The target was a DUF503 domain-containing protein from a Bacillota bacterium.

Target sequence: MVVGTLRVTLSLDGAQSLKEKRRIVQSLVQRLHNEFPVSVSEVDDHEVWTRATLGVAYVSNDGRHADRVLAQVVRYLEREREAYVVDYEVEIR

Starting antibody Fv, numbered sequentially along each chain: VH: QVQLQESGPELVKPGASVKISCKASGYTFTDYDISWVKQSNGKSLEWIGIIDTFFGKTNYNQKFKGKATLTVDQASSTAYMQLNSLTSEDSAVYYCVRFEFPLPVLSYWGQGTTLTVSS VL: DIVLTQSPSSIYASLGERVTLTCKASQDVYNRLNWFQQKPGKSPKTLIYRASELMDGVPSRFSGGGSGQDYSLTISSLEFEDIGIYYCLQGKADLFTFGGGTRLEIK

Co-folded model of the target and the binder:
């Protein structure tokens, strides 16, 4: 059993309030849950309007498979129009 | 040693199709994606698209949607690019390139396939 | 699309000289910048990823730097084998774009 983790930092250029940020982030989290067999939540920067940090976890029997799933999550996020991927870190445990 | 070996030069007529192969060796093929790049006039570079070698999922530059089709054969560790409805504008050198996540990087380049479309 | 502008377009330099090439992006690329070299008649060879990290087997005379929109590649002491064209590329969201290249030649 391996656990793949992804920590993604997002820039939210268009957000004009904390309420608007939360709408964007909640939409992203819901869409990620719908598209991928992953666990997702906002894990940092909760009080910052222009930045969000998402944590993503995936359990697999193969570390390469976990890495490939997390790569697809990042690709999905990078197509997002309301949020921009600034940085990410991937670990397979 | 990592190596991407592309198929040889192609001379084709306008309107035809061509399928370029890219055989990987020196690593586990399904560990990394394969990206394709067009080089025109020995200088101008354009990204065509990428294929996930494990899942088979593709992503294309919008300019090349309908022109290029990317596939893989995991059993032979080979990626393929088919180019359709060829015109003289498709004459170029085409590279397959290994893509590495999460870096990211286009890390290892094939030797290139020269395509000449002539009437 | 993110536009990468390389300068200068050509460099003539002497052996042993320090050479610096630049790559300017039309927007922040968050250090997701590669540099690669194409020697005459050869396929490209990647030198640098994440703006400053050397690929395995790349001589230590090569270094990368910069951040945001402004990036550079430096050759600390030019050698004859360094002749060729140098390109930058950025790879945000599988949406790769390339600079126009800098040609490097020996005086």
């Amino acid at each position: 059993m391996v656990v793949g983790t992804l920590r993604v930092t997002l820039s939210l250029d268009g957000a004009q309030s904390l309420k608007e940020k939360r709408r964007i982030v909640q939409s992203l989290v819901q869409r990620l849950h719908n598209e991928f067999p992953v666990s997702v939540s906002e894990v940092d920067d909760h009080e910052v309007w222009t930045r969000a940090t998402l944590g993503v976890a995936y359990v697999s029997n193969d570390g390469r498979h976990a890495d490939r799933v997390l790569a697809q999550v990042v690709r999905y996020l990078e197509r997002e129009r309301e949020a921009y991927v600034v940085d990410y870190e991937v670990e397979i445990r | 040693q990592v190596q991407l070996q592309e198929s040889g030069p192609e001379l084709v007529k306008p309107g035809a199709s061509v399928k370029i192969s890219c055989k990987a060796s020196g690593y586990t093929f399904t560990d990394y994606d394969i990206s394709w790049v067009k080089q025109s006039n020995g200088k101008s570079l354009e990204w065509i698209g990428i294929i996930d070698t494990f899942f088979g999922k593709t992503n294309y530059n919008q300019k090349f949607k309908g022109k290029a089709t990317l596939t893989v054969d995991q059993a032979s560790s080979t990626a393929y690019m088919q180019l359709n409805s060829l015109t003289s504008e498709d004459s170029a050198v085409y590279y397959c390139v290994r893509f590495e996540f999460p870096l990211p990087v286009l890390s290892y380049w094939g030797q290139g396939t020269t395509l000449t479309v002539s009437s | 699309d993110i536009v990468l502008t390389q300068s200068p377009s050509s460099i003539y330099a002497s052996l042993g000289e320090r050479v610096t090439l630049t790559c300017k992006a039309s927007q922040d690329v968050y250090n997701r910048l590669n540099w690669f070299q194409q020697k005459p008649g050869k396929s490209p060879k990647t030198l640098i990823y994440r703006a400053s990290e050397l690929m395995d087997g790349v001589p230590s005379r090569f270094s990368g730097g910069g951040s945001g929109q402004d990036y550079s590649l430096t050759i600390s002491s030019l050698e004859f084998e360094d002749i060729g064209i140098y390109y930058c590329l950025q790879g945000k969201a599988d949406l790769f774009t390339f600079g126009g290249g800098t040609r490097l030649e020996i005086k």

All structures and binding outcomes described here were computed, not measured.

## Variant 1

Heavy-chain F55D lowered predicted affinity relative to the starting design. In CDR-H2, F55 had rested against target helix residues H65, R68 and V69. The variant could not be placed reliably, but a small, charged aspartate probably could not replace the ring's packing.

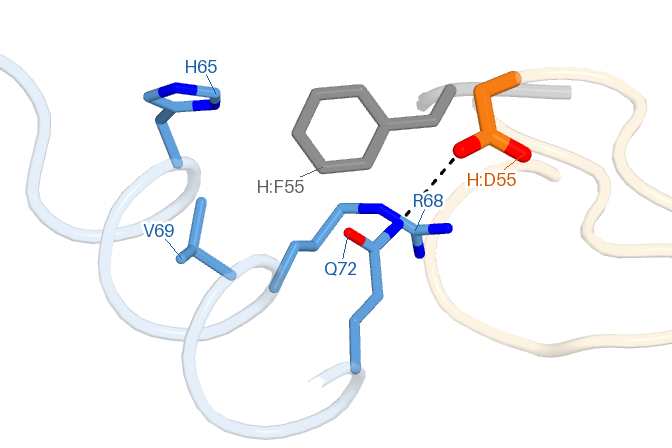
Heavy-chain F55D, with the old side chain gray, the new one orange, and target H65, R68, V69 and Q72 blue. Throughout, dashed lines are the polar contacts of just the one model drawn; some don't hold up in repeat predictions, and the text doesn't count them.

## Variant 2

Heavy-chain F101W + light-chain F96W was predicted to bind better and became the running best. In CDR-H3, W101 kept the phenylalanine's contacts with target A71, V74, Y88 and V90, though not L70. Neither residue at light-chain 96 (CDR-L3) touched the target consistently. The larger ring at 101 may have filled the hydrophobic patch better, but neither mutation was tested alone.

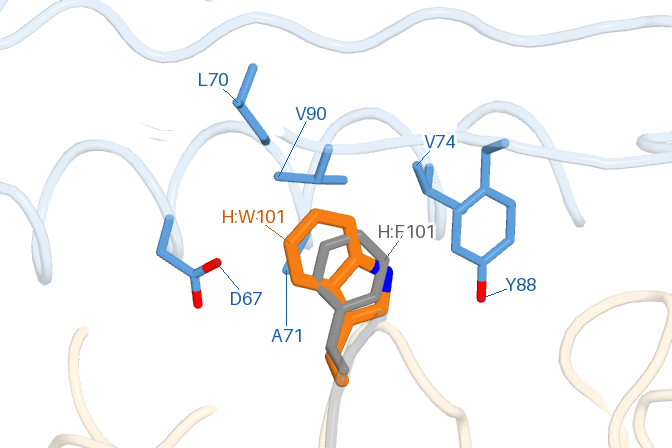
Heavy-chain F101W with target D67, L70, A71, V74, Y88 and V90.

## Variant 3

With light-chain Y30W, computed binding went down sharply. The CDR-L1 tyrosine had lain against target strand residue V86. No dependable pose emerged for the variant, so the contacts left the loss unexplained.

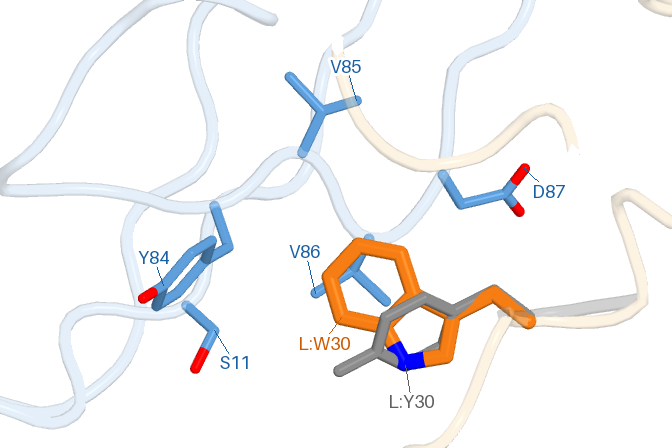
Light-chain Y30W, overlaid on the earlier pose, with target S11, Y84, V85, V86 and D87.

## Variant 4

Predicted binding was much weaker for heavy-chain I50A + light-chain R32E. In CDR-L1, R32 had formed a salt bridge with target E78 and a hydrogen bond to the V85 backbone, whereas I50 (CDR-H2) only grazed target R75. Repulsion from E78 was a plausible cause, although the new pose was uncertain and the mutations were not separated.

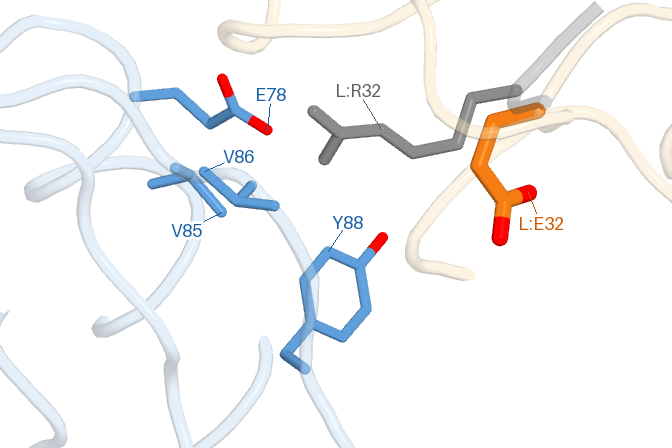
Light-chain R32E, overlaid on the earlier pose, with target E78, V85, V86 and Y88.

## Variant 5

Heavy-chain D52K + P104Q had far lower predicted affinity. D52 (CDR-H2) had paired with target R68 and hydrogen-bonded to Q72, while P104 (CDR-H3) hardly reached target Y88. The variant's placement was unresolved. Lysine may have been repelled by the target's arginines, or losing proline may have loosened CDR-H3.

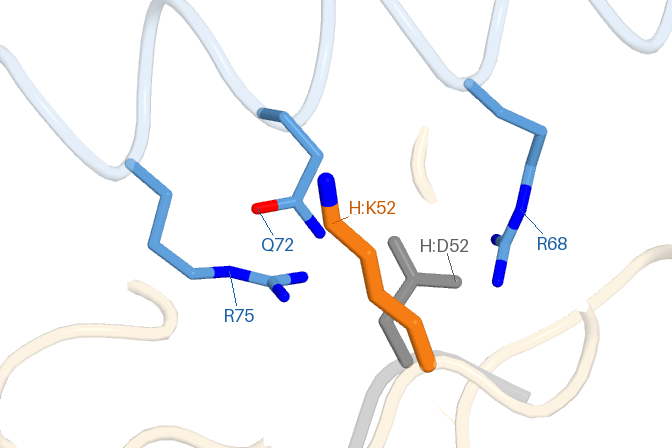
Heavy-chain D52K, overlaid on the earlier pose, with target R68, Q72 and R75.

## Variant 6

Heavy-chain F54Y made predicted binding much stronger and was carried forward. The CDR-H2 ring still lay against target H65 and R68, and a new hydrogen bond to H65 suggested that the added hydroxyl drove the gain. Elsewhere, heavy-chain T30, I50 and N59 gained contacts with target R64, R75 and R79, respectively, while heavy-chain D52 lost its salt bridge.

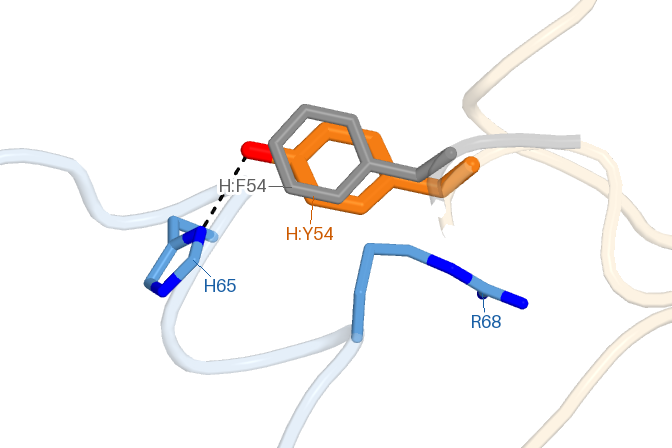
Heavy-chain F54Y beside target H65 and R68.

## Variant 7

Computed binding went up with heavy-chain P102R, which joined the running best. The CDR-H3 proline had contacted target Y88 and V90. Arginine kept the V90 contact and added a salt bridge to target D67, the likely source of improvement. A backbone hydrogen bond to Y88 now came from heavy-chain W101 instead of position 102.

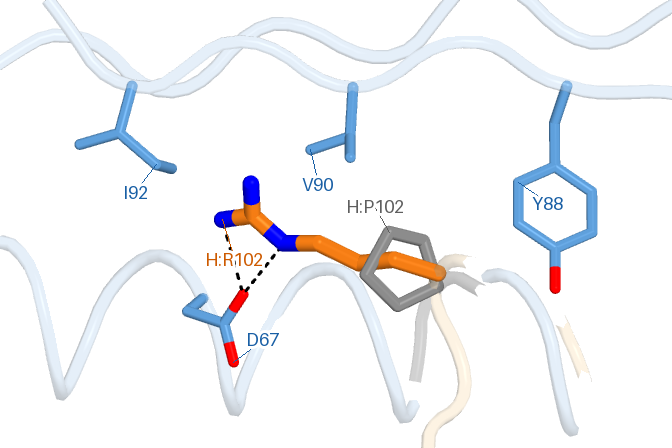
Heavy-chain P102R with target D67, Y88, V90 and I92.

## Variant 8

Heavy-chain T30V + R102K left predicted affinity about the same and was not kept. Lysine preserved both the salt bridge to target D67 and the packing against V90, suggesting that either long, basic side chain suited this site. In CDR-H1, V30 gained a backbone hydrogen bond to target R68 without evident net benefit.

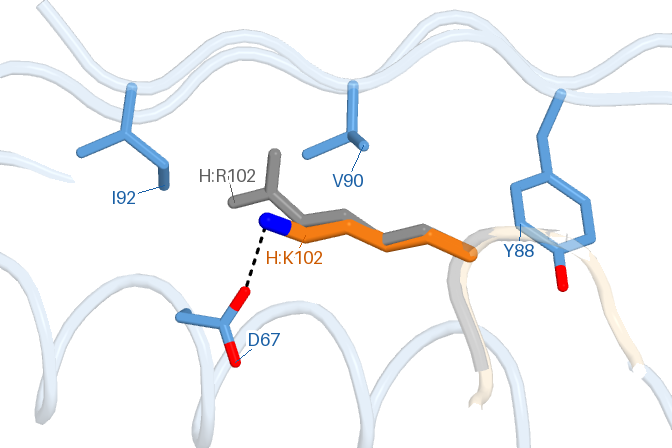
Heavy-chain R102K with target D67, Y88, V90 and I92.

## Variant 9

Heavy-chain Y32I + D52S was predicted to bind about as well as the running best, which stood. Position 32 (CDR-H1) only brushed target R68 before and after. Serine lost D52's hydrogen bond to target Q72, so neither that bond nor the negative charge appeared essential in this background.

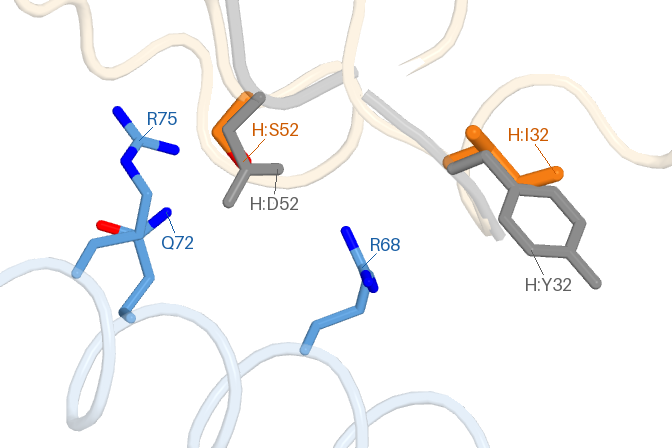
Heavy-chain Y32I + D52S with target R68, Q72 and R75.

## Variant 10

Heavy-chain Y54I weakened predicted binding. Isoleucine touched target R64 and R68 but gave up both the packing and the hydrogen bond with H65. Together with variant 6, this pointed to a preference for a ring bearing a polar group.

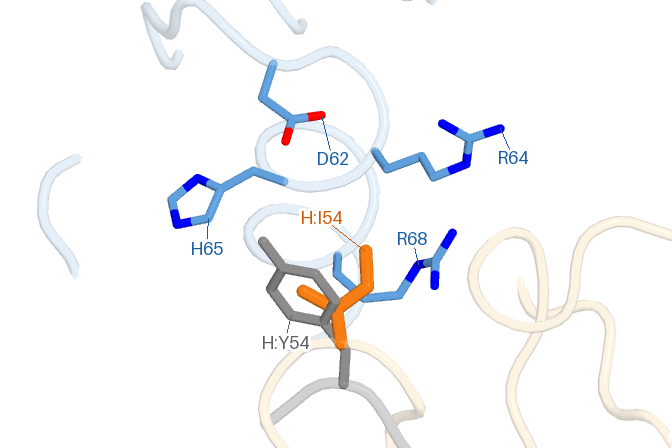
Heavy-chain Y54I near target D62, R64, H65 and R68.

## Variant 11

For heavy-chain F55I, predicted affinity was lower. Phenylalanine had spanned target H65, R68, V69 and Q72, whereas isoleucine reached only R68. Hydrophobicity alone seemed insufficient, and the broad ring probably supplied coverage that both isoleucine and aspartate lacked.

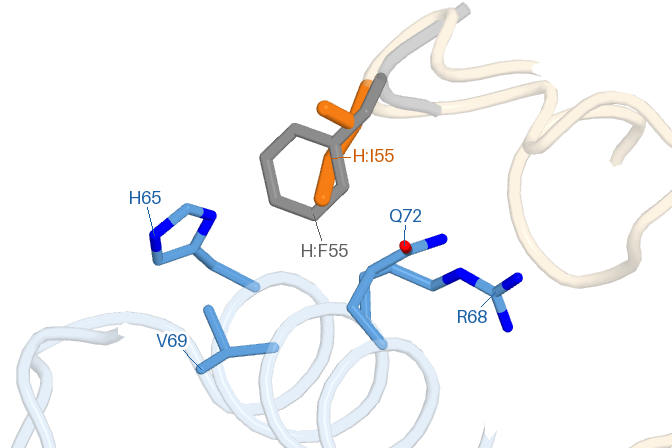
Heavy-chain F55I with target H65, R68, V69 and Q72.

## Variant 12

Light-chain K92G left computed binding essentially unchanged and was not adopted. The CDR-L3 lysine had leaned on target Y84, while glycine merely skimmed E78. The Y84 contact therefore appeared dispensable.

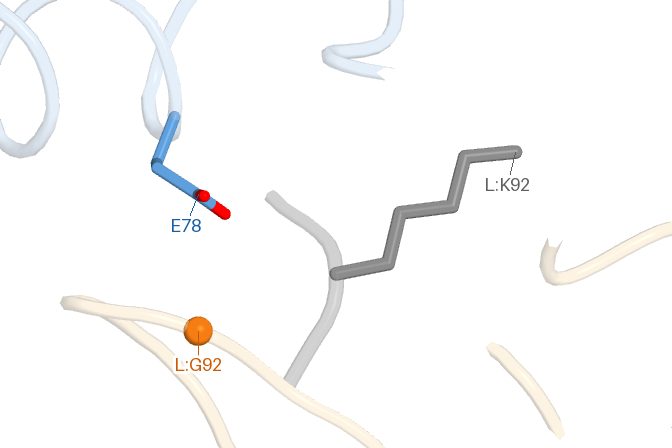
Light-chain K92G near target E78, with the old binder overlaid on the new pose.

## Variant 13

With heavy-chain N59Q, predicted affinity held steady and the running best remained. This CDR-H2 position exchanged a hydrogen bond to target R75 for one to R79 and packed against both arginines. Contacts lost by light-chain A93 and D94 may have offset any gain.

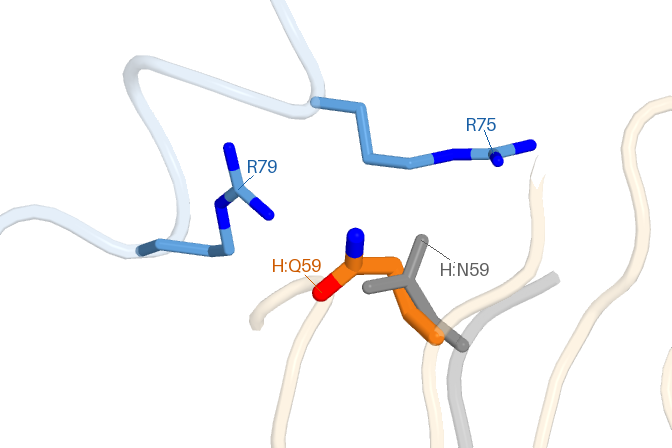
Heavy-chain N59Q beside target R75 and R79.

## Variant 14

Heavy-chain W101I was predicted to bind worse. In the running best, tryptophan bridged target helix residues D67, L70, A71 and V74 and strand residues L6, Y88 and V90, also hydrogen-bonding to D67. Isoleucine picked up R75 but lost L6, D67, L70 and V90, consistent with underfilling the site.

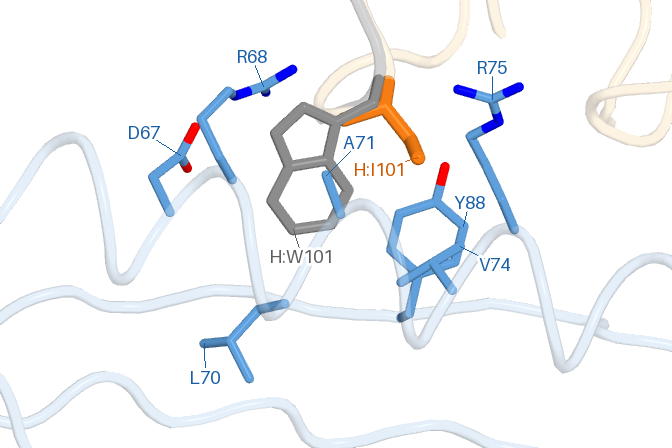
Heavy-chain W101I with target D67, R68, L70, A71, V74, R75 and Y88.

## Variant 15

Heavy-chain T30Q + light-chain Y30W gave similar predicted binding and was not retained. Q30 made a backbone hydrogen bond to target R68, and W30 extended the tyrosine's contact with target V86 to S11, Y84 and V85. The contrast with variant 3 suggested that tolerance of this tryptophan depended on other mutations, though the contacts did not show how.

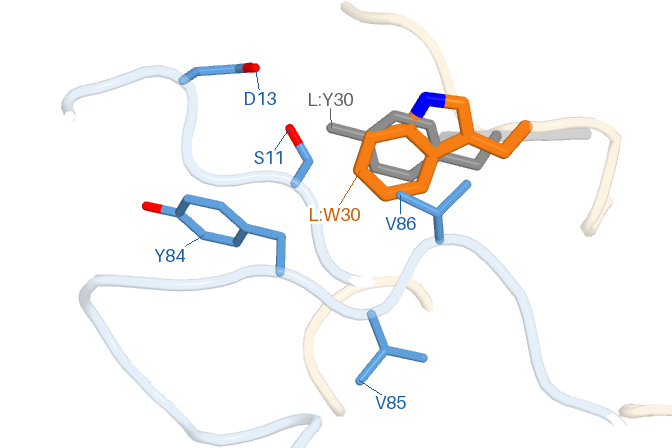
Light-chain Y30W with target S11, D13, Y84, V85 and V86.

## Final design and target preferences

The best design was variant 7, carrying heavy-chain F54Y + F101W + P102R and light-chain F96W. Its predicted affinity was far higher than the starting design's, and its interface was modelled with confidence.

Final sequence: VH: QVQLQESGPELVKPGASVKISCKASGYTFTDYDISWVKQSNGKSLEWIGIIDTYFGKTNYNQKFKGKATLTVDQASSTAYMQLNSLTSEDSAVYYCVRFEWRLPVLSYWGQGTTLTVSS VL: DIVLTQSPSSIYASLGERVTLTCKASQDVYNRLNWFQQKPGKSPKTLIYRASELMDGVPSRFSGGGSGQDYSLTISSLEFEDIGIYYCLQGKADLWTFGGGTRLEIK

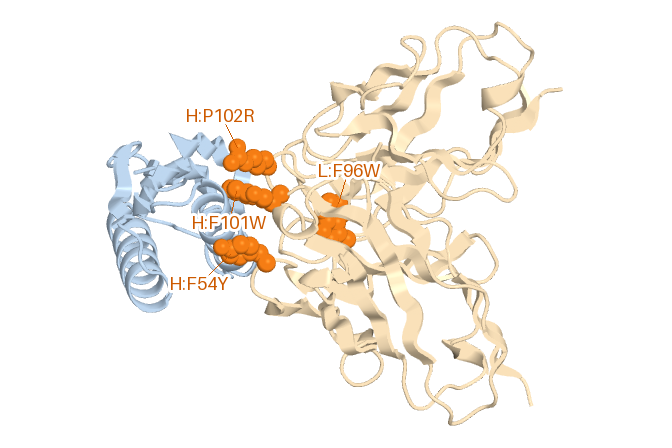
The final complex, with the target pale blue, the binder pale orange and side chains differing from the start as orange spheres.

The predictions favored an interface built on heavy-chain aromatics: tryptophan at 101 between the target's helix and strands, tyrosine at 54 hydrogen-bonding to target H65, and phenylalanine at 55 along the helix. They also favored arginine or lysine at heavy-chain 102, opposite target D67. Light-chain R32 complemented target E78, while heavy-chain D31 and D33 and light-chain D94 paired with target arginines, although these aspartates were never varied.

The predictions argued against replacing those rings with smaller side chains and, less certainly because the mutations came in pairs, against reversing the charge at light-chain 32 or heavy-chain 52. Tyrosine was safer than tryptophan at light-chain 30. Changes at heavy-chain 30, 32 and 59 and light-chain 92 appeared tolerated but offered no predicted advantage.